A nanobody against Pseudomonas fluorescens DamX

A tryptophan on a strand of DamX, a cell division protein from Pseudomonas fluorescens, lay within reach of all three CDR loops of the starting nanobody. None of these binders was made or assayed, so every structure and every effect on binding described here is a computed prediction.

Target sequence: MTVAKAAGGSWYAGQPTGNYVVQILGTSSESAAQNFVKEQGGEYRYFKKVLNGKPLYVITYGNFANRDAAVSAIKALPAKVQAGKPWPRTVASVQQELATTR

Starting nanobody: QVKLEESGGGSVQAGGSLRLSCAASGHISDFQGWGWFRQVPGKEREGVARISGFDDYTWYADSVRDRFTISQDNAKNTVYLQMNSLKLEDTAIYYCTLEPLYTLEYGEGYEVWGQGTQVTVSS

Predicted structure:
Amino acid sequence: MTVAKAAGGSWYAGQPTGNYVVQILGTSSESAAQNFVKEQGGEYRYFKKVLNGKPLYVITYGNFANRDAAVSAIKALPAKVQAGKPWPRTVASVQQELATTR
Amino acid sequence: QVKLEESGGGSVQAGGSLRLSCAASGHISDFQGWGWFRQVPGKEREGVARISGFDDYTWYADSVRDRFTISQDNAKNTVYLQMNSLKLEDTAIYYCTLEPLYTLEYGEGYEVWGQGTQVTVSS
């Protein structure tokens, strides 16, 4: 089983597997993901996965020690970001998703 | 497209048990978790239980606390609701749903809902 490849996933591979990130939004456009991360600033990152043979770029926020910290961070996000109903997820789940993409 | 199909509903006497199943087919890899909702005719849908696809988190409405258990089998793309100690007020149409990853293209994403399965509890 290969770990997440360095391009597009290297930051996530280096984080504790039990930590949490907040899943914000996805997009089929890498330039849209880059613009979102640039305009929001701070702790936003994205990774690429392949869904139904096409790229999907998933934007995440933060790096939290546990689920409660991630949930609390969602409540502090701007209202326009909260409207997308952000979802806490483990770093392990991101790593697993990247590793299973072909 | 994702398609949801609920099963396992029916009639049962109060105090009895039922197990609901909901199977997803099609393209489901971009969803974040599962939910069960119920609706009594003439009232709004209410959430019953939720389960995350990314960790072991579960949530239950207070009205079903300690009586209902949500579980998932992602190898089968299936979510379950075990309903024990059923009460008359549990009578409703039960719906499963997938919680989508929202996209910039759609903004607020669409929710995927099944057709529902009737649960009727009698005294």

Residues are numbered sequentially along each chain, not by an antibody scheme. The tryptophan was the target's Trp87. Mutations always refer to the binder, and the starting nanobody was the initial running best.

Mutant 1 combined D30N in CDR1 with L101H and Y102R in CDR3. Asp30 had rested against the target's Leu51, and Leu101 against its Gln23, Leu25 and Gly26. Tyr102 had touched target Gly84 and Lys85 and shared a backbone hydrogen bond with Gly26. The set was predicted to be tolerated, with no net change, and was not kept. Asn30, His101 and Arg102 hydrogen-bonded to the target's Asn52, Lys49 and Gly84 backbone, respectively. Lost nonpolar contact and the like charges of Arg102 and target Lys85 may have offset those gains.

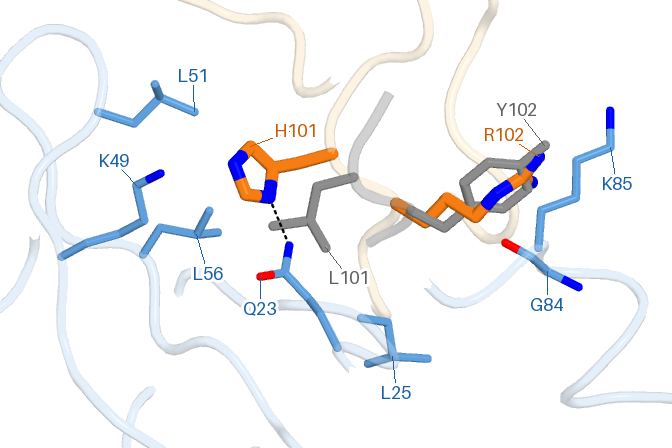
L101H and Y102R near target Leu25, Lys49, Gly84 and Lys85, with old side chains gray, new ones orange and target residues blue. In every panel, a dashed line is a polar contact in that particular model; the text follows the consensus of the predictions, so the two can differ.

Mutant 2 altered CDR2 with S52D, D55G and Y57L. Ser52 had hydrogen-bonded to target Trp87, Asp55 had hydrogen-bonded to target Tyr20 and formed a salt bridge with Arg67, and Tyr57 had lain against that arginine. The prediction was severely damaging. No reliable binding geometry emerged, perhaps because the loop's polar anchors were changed all at once.

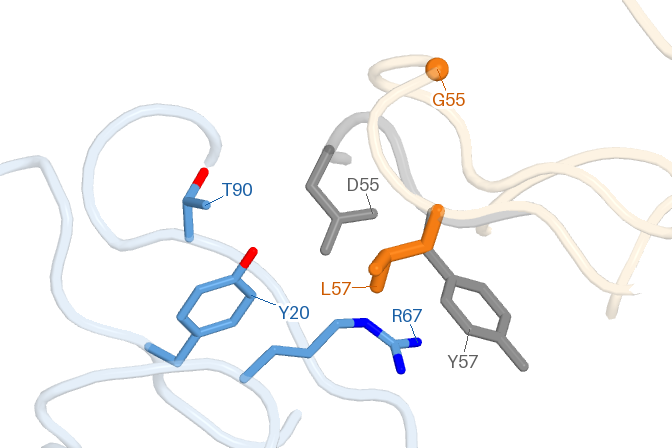
Y57L and D55G with target Tyr20, Arg67 and Thr90.

Mutant 3 carried D30L, F54Y and T103I. Asp30 had touched target Leu51 and Thr103 target Gly26, while Phe54 had sat against the target's Trp87, Arg89 and Ser93, with a backbone hydrogen bond to Thr90. These mutations were predicted to be advantageous and entered the running best. Tyr54 kept the old contacts and added a hydrogen bond to target Gln23, Ile103 reached target Leu56, and Leu30 gave Leu51 a nonpolar partner. Any of these could have helped, and together they apparently outweighed the loss of binder His27's contact with target Asn52.

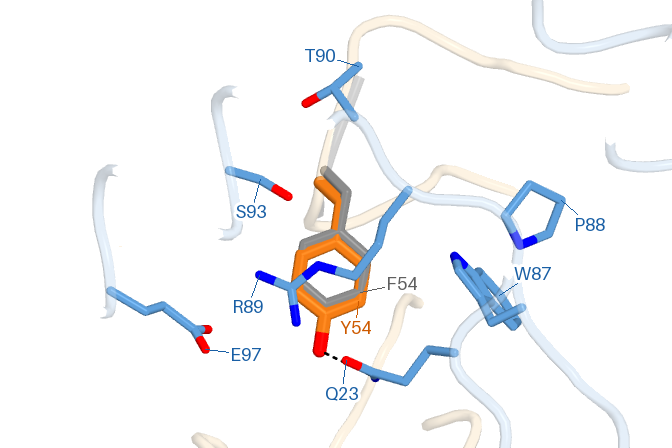
F54Y among target Gln23, Trp87, Arg89, Thr90 and Ser93.

Mutant 4 paired G33Y in CDR1 with the reversion Y54F. Gly33 had only grazed target Trp87, whereas Tyr54 had lain against it and bonded to Gln23. The pair was predicted to be damaging. Tyr33 met Trp87, but Phe54 lacked the hydroxyl needed for the Gln23 bond. Binder Glu99 also left Trp87, and binder Glu111 lost a salt bridge to target Lys85. The missing hydroxyl was a plausible cause, as was crowding by Tyr33.

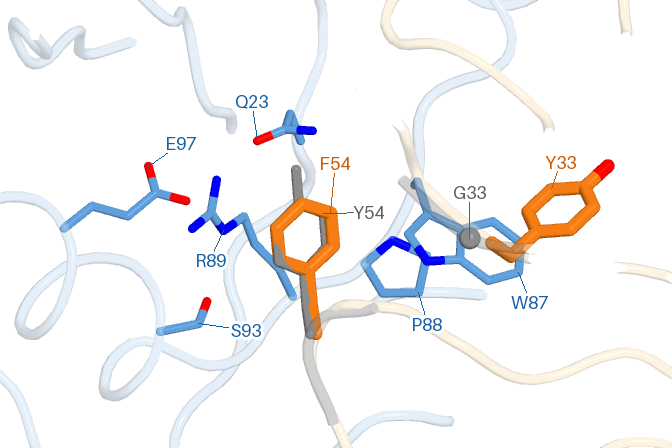
Y54F and G33Y near target Gln23, Trp87 and Arg89.

Mutant 5 introduced Y57V and L101Y. Tyr57 had covered target Arg67, and Leu101 had nestled against target Gln23 and Leu25. Here the modelled effect was strongly damaging. Val57 still touched Arg67, while Tyr101 traded Leu25 for the target's Leu56 and Val58 and hydrogen-bonded to its Lys49. The Glu111 salt bridge disappeared. Valine may have covered the arginine poorly, or tyrosine may have been too long for leucine's place.

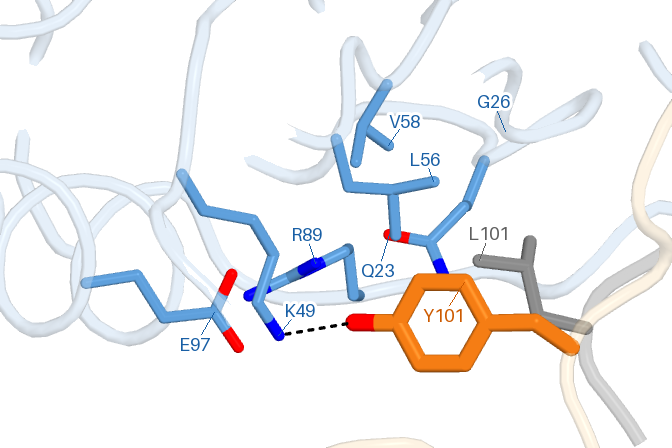
L101Y with target Gln23, Lys49, Leu56 and Val58.

Mutant 6 comprised I51V in CDR2 and E105Q in CDR3. Ile51 had been marginally in contact with target Trp87, and Glu105 had hydrogen-bonded to target Thr27 and to both the side chain and backbone of Ser28. Although conservative, the mutations were predicted to be damaging. Val51 had no lasting target contact, Gln105 held only Thr27, and the Glu111 salt bridge was absent. A carboxylate, which accepts hydrogen bonds through both oxygens, probably suited this hydroxyl-rich spot better than an amide.

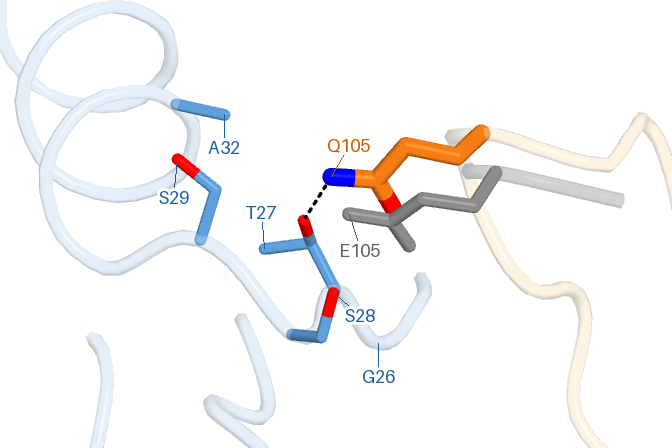
E105Q beside target Thr27 and Ser28.

Mutant 7 brought together G33D, D55Y and I103R. Gly33 had skirted target Trp87, Asp55 had engaged target Tyr20 and Arg67, and Ile103 had touched target Gly26 and Leu56. The combination was predicted to be highly damaging. The complex could not be modelled with confidence. Removing the partner of Arg67 and placing charges beside nonpolar side chains were both possible reasons.

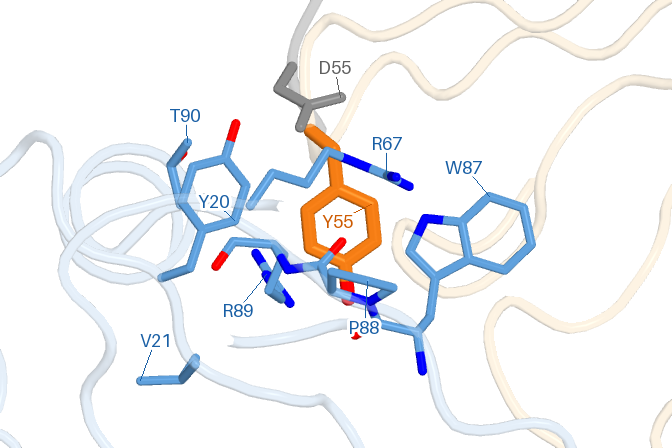
D55Y near target Tyr20, Arg67 and Thr90.

Mutant 8 contained G53N in CDR2 and L104P in CDR3. Gly53 had made no persistent contact, while Leu104 had touched target Thr27 and formed a backbone hydrogen bond with Gly26. This pair came out as advantageous in the prediction and joined the running best. Asn53 stayed clear of the target, and Pro104, which has no backbone NH, gave up the bond and leaned on target Leu25. The contacts did not explain the gain, though proline may have stiffened CDR3 in a suitable shape.

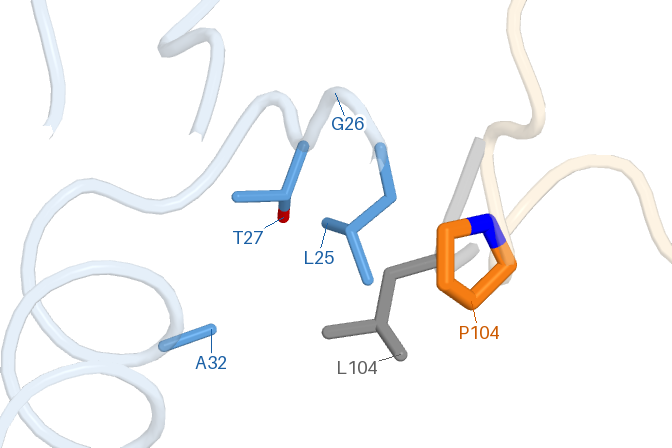
L104P by target Leu25, Gly26 and Thr27.

Mutant 9 joined S52N to Y54F. Both old residues had touched target Trp87, with Ser52 hydrogen-bonding to it and Tyr54 to Gln23 and Thr90. A severely damaging effect was predicted. Asn52 retained its contacts and added a bond to the backbone of target Pro88, but Phe54 lost both of its hydrogen bonds. Binder Glu105 also lost a bond to target Ser28. As in mutant 4, the hydroxyl seemed to matter, and the larger Asn52 may additionally have shifted the loop.

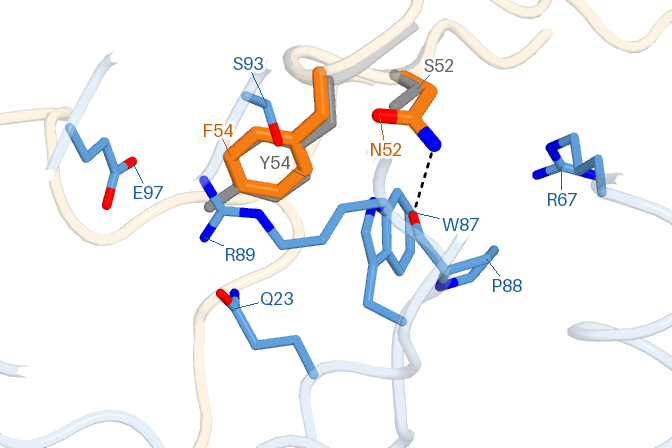
Y54F and S52N around target Gln23, Trp87 and Pro88.

Mutant 10 placed phenylalanines through L30F and Y102F. Leu30 had touched target Leu51, and Tyr102 had lain against target Leu25 and Gly84 while bonding to the Gly26 backbone. The mutations were predicted to be damaging. Phe30 additionally reached target Leu56 and Phe102 preserved the tyrosine's contacts, but binder Pro104 slipped off Leu25. These small differences offered no clear explanation.

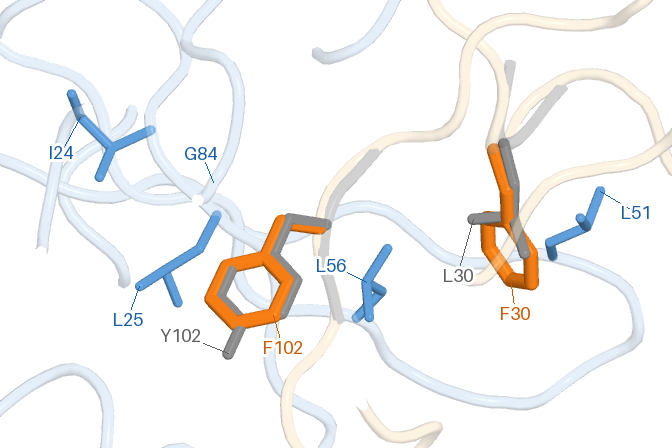
Y102F and L30F with target Leu25, Leu51, Leu56 and Gly84.

Mutant 11 changed neighbours in CDR2 with Y54R and D55S. Tyr54 had spanned the target's Gln23, Trp87, Arg89 and Ser93, and Asp55 had held its Tyr20 and Arg67. Together they were predicted to be very damaging. No dependable docking was found. Adding a positive charge and removing a negative one probably suited this arginine-bearing surface badly.

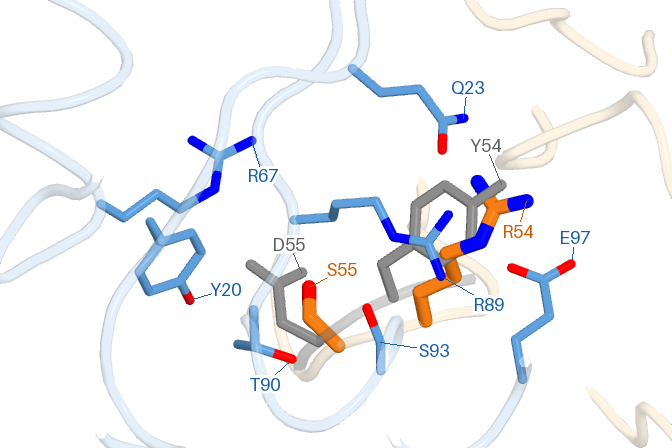
Y54R and D55S near target Tyr20, Gln23, Arg67 and Arg89.

Mutant 12 consisted of Q32W in CDR1 with S52D and Y54R. All three old residues had touched target Trp87, with Gln32 and Tyr54 hydrogen-bonding to Gln23 and Ser52 to Trp87 itself. The computed outcome was severely damaging. The nanobody bound in a different orientation, with Trp32 on the target's Leu25, Leu56 and Val58, and with Asp52 and Arg54 forming salt bridges to its Arg89 and Glu97, respectively. The new ion pairs apparently could not replace the original fit around Trp87.

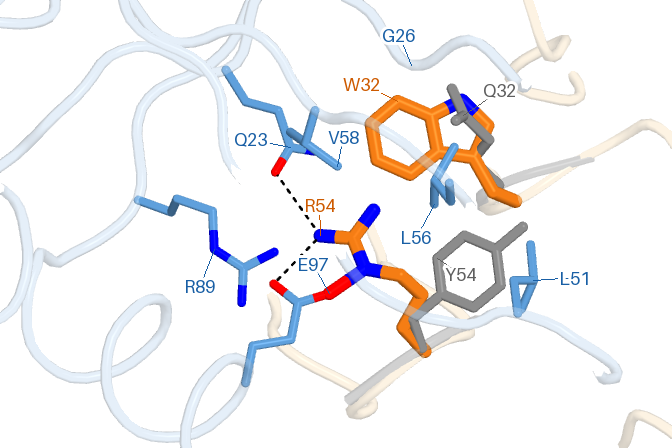
Y54R and Q32W with target Gln23, Leu51, Leu56, Val58 and Glu97.

Mutant 13 put L30D and Q32R into CDR1. Leu30 had adjoined target Leu51, and Gln32 had bonded to target Gln23 while touching Trp87. These were predicted to be strongly damaging. Asp30 remained on Leu51, and Arg32 stayed on Trp87 but bonded to the backbone of target Lys85 instead of Gln23. Binder Tyr54 lost its bond to target Thr90. The broken hydrogen bonds and the return of a charge beside Leu51 may both have contributed.

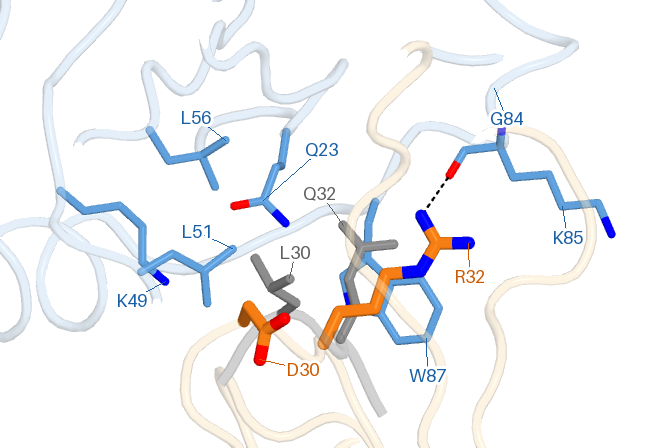
Q32R and L30D near target Gln23, Leu51, Lys85 and Trp87.

Mutant 14 combined Y54G and L101F. Both old residues had touched target Gln23, with Tyr54 extending to Trp87 and Arg89, and Leu101 to Leu25 and Gly26. The prediction for this pair was highly damaging. Its placement on the target was too uncertain to read contacts from. Glycine presumably left a gap where the ring had been, and Phe101 may have added strain.

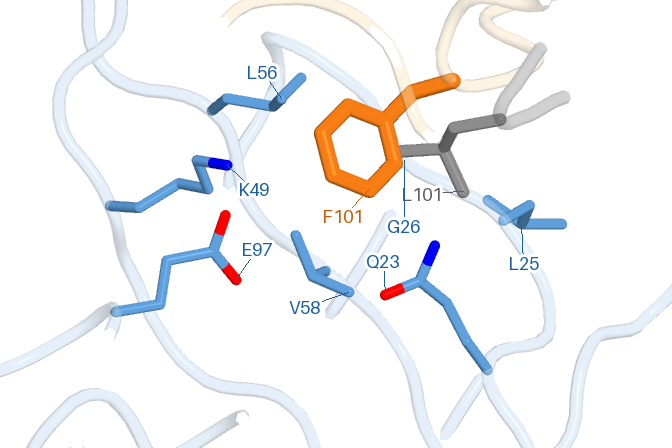
L101F among target Gln23, Leu25, Gly26 and Val58.

Mutant 15 made L101T and I103L in CDR3. Leu101 had covered the target's Gln23, Leu25 and Gly26, and Ile103 its Gly26 and Leu56. The result was predicted to be severely damaging. Leu103 reproduced the isoleucine's contacts, but Thr101 made only a hydrogen bond to Gln23, and binder Tyr54 no longer packed against that glutamine. Threonine was probably too short to fill the space.

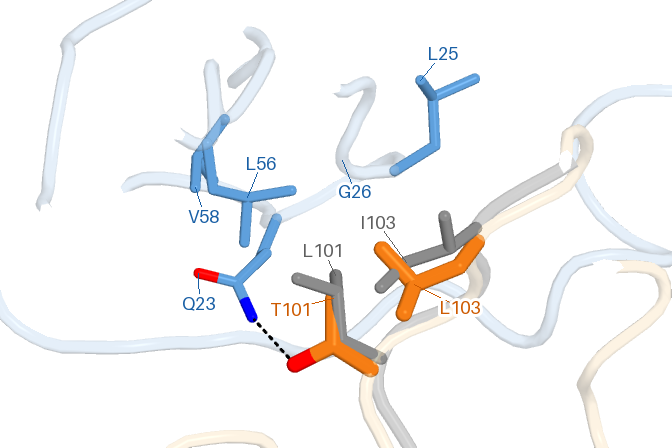
L101T and I103L with target Gln23, Leu25, Gly26 and Leu56.

Mutant 16 carried P100R and Y110F in CDR3, where neither old residue had consistently touched the target. They were predicted to be advantageous and became part of the running best. Arg100 made no lasting contact either, but Phe110 settled against target Gly84 and Lys85. Without its hydroxyl the ring may have lain more easily along the lysine's hydrocarbon stem, although a change in loop shape from replacing Pro100 was also possible.

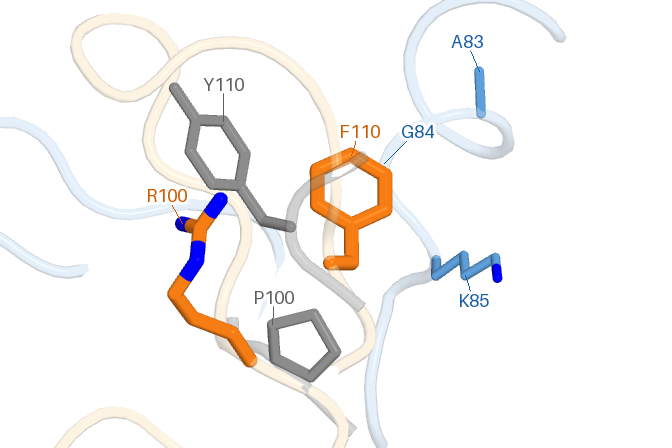
Y110F and P100R near target Ala83, Gly84 and Lys85.

Mutant 17 introduced S29G and G33Q in CDR1 with Y57W in CDR2. Ser29 had brushed target Lys49 and Leu51, Gly33 had brushed Trp87, and Tyr57 had rested on Arg67. The mutations were predicted to be tolerated, leaving the running best unchanged. Gly29 remained peripheral, Gln33 met Trp87, and Trp57 touched both Arg67 and Trp87. Binder Gln32 gained hydrogen bonds, while binder Glu99 lost contact with Trp87. Further contact around the tryptophan seemed to bring little net benefit.

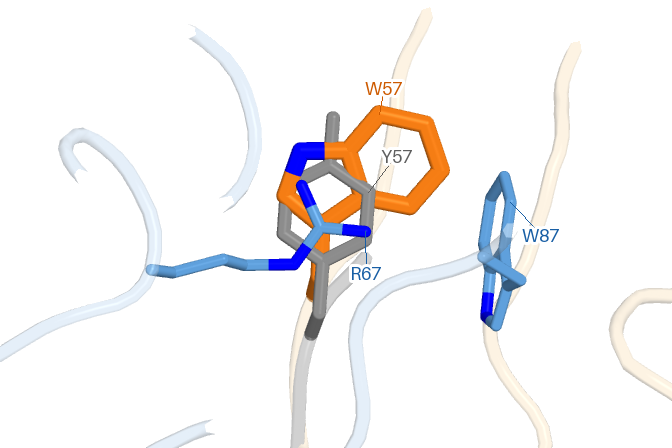
Y57W with target Arg67 and Trp87.

The best design overall was mutant 16, which carried D30L, G53N, F54Y, P100R, T103I, L104P and Y110F. Its interface was confidently modelled, and its predicted binding was far better than the starting nanobody's.

Final nanobody: QVKLEESGGGSVQAGGSLRLSCAASGHISLFQGWGWFRQVPGKEREGVARISNYDDYTWYADSVRDRFTISQDNAKNTVYLQMNSLKLEDTAIYYCTLERLYIPEYGEGFEVWGQGTQVTVSS

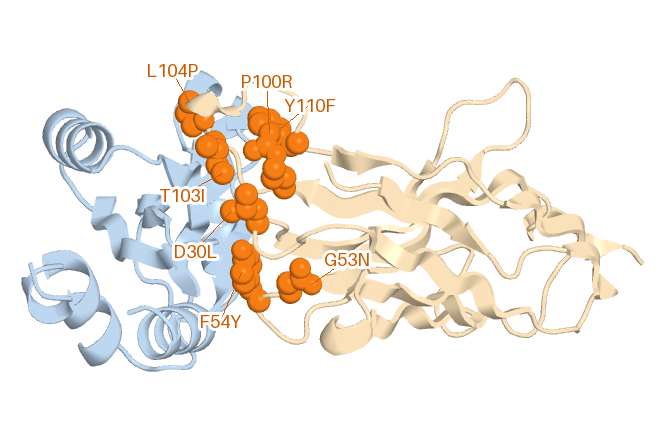
The final complex, with the target pale blue, the binder pale orange and side chains that differ from the start as orange spheres.

Since mutations always came in groups, the preferences at individual positions remained inferences. The predictions favored surrounding target Trp87 with binder Gln32, Ser52 and Tyr54, with the glutamine and tyrosine also hydrogen-bonding to target Gln23. Target Arg67 appeared to want an acid at binder position 55 and an aromatic ring at 57. The nonpolar surface of target Leu25, Leu51 and Leu56 was best served by aliphatic side chains at binder positions 30, 101 and 103. Elsewhere in CDR3, the favored design had Tyr102 backbone-bonded to target Gly26, Pro104 in the loop, Glu105 on target Thr27 and Ser28, and Phe110 and Glu111 against target Lys85.

The predictions disfavored mutants that replaced Tyr54, Asp55 or Ser52, put arginine or tryptophan at 32, or exchanged Leu101 for threonine, phenylalanine or tyrosine. New hydrogen bonds or salt bridges did not make up for disturbing these positions in the models.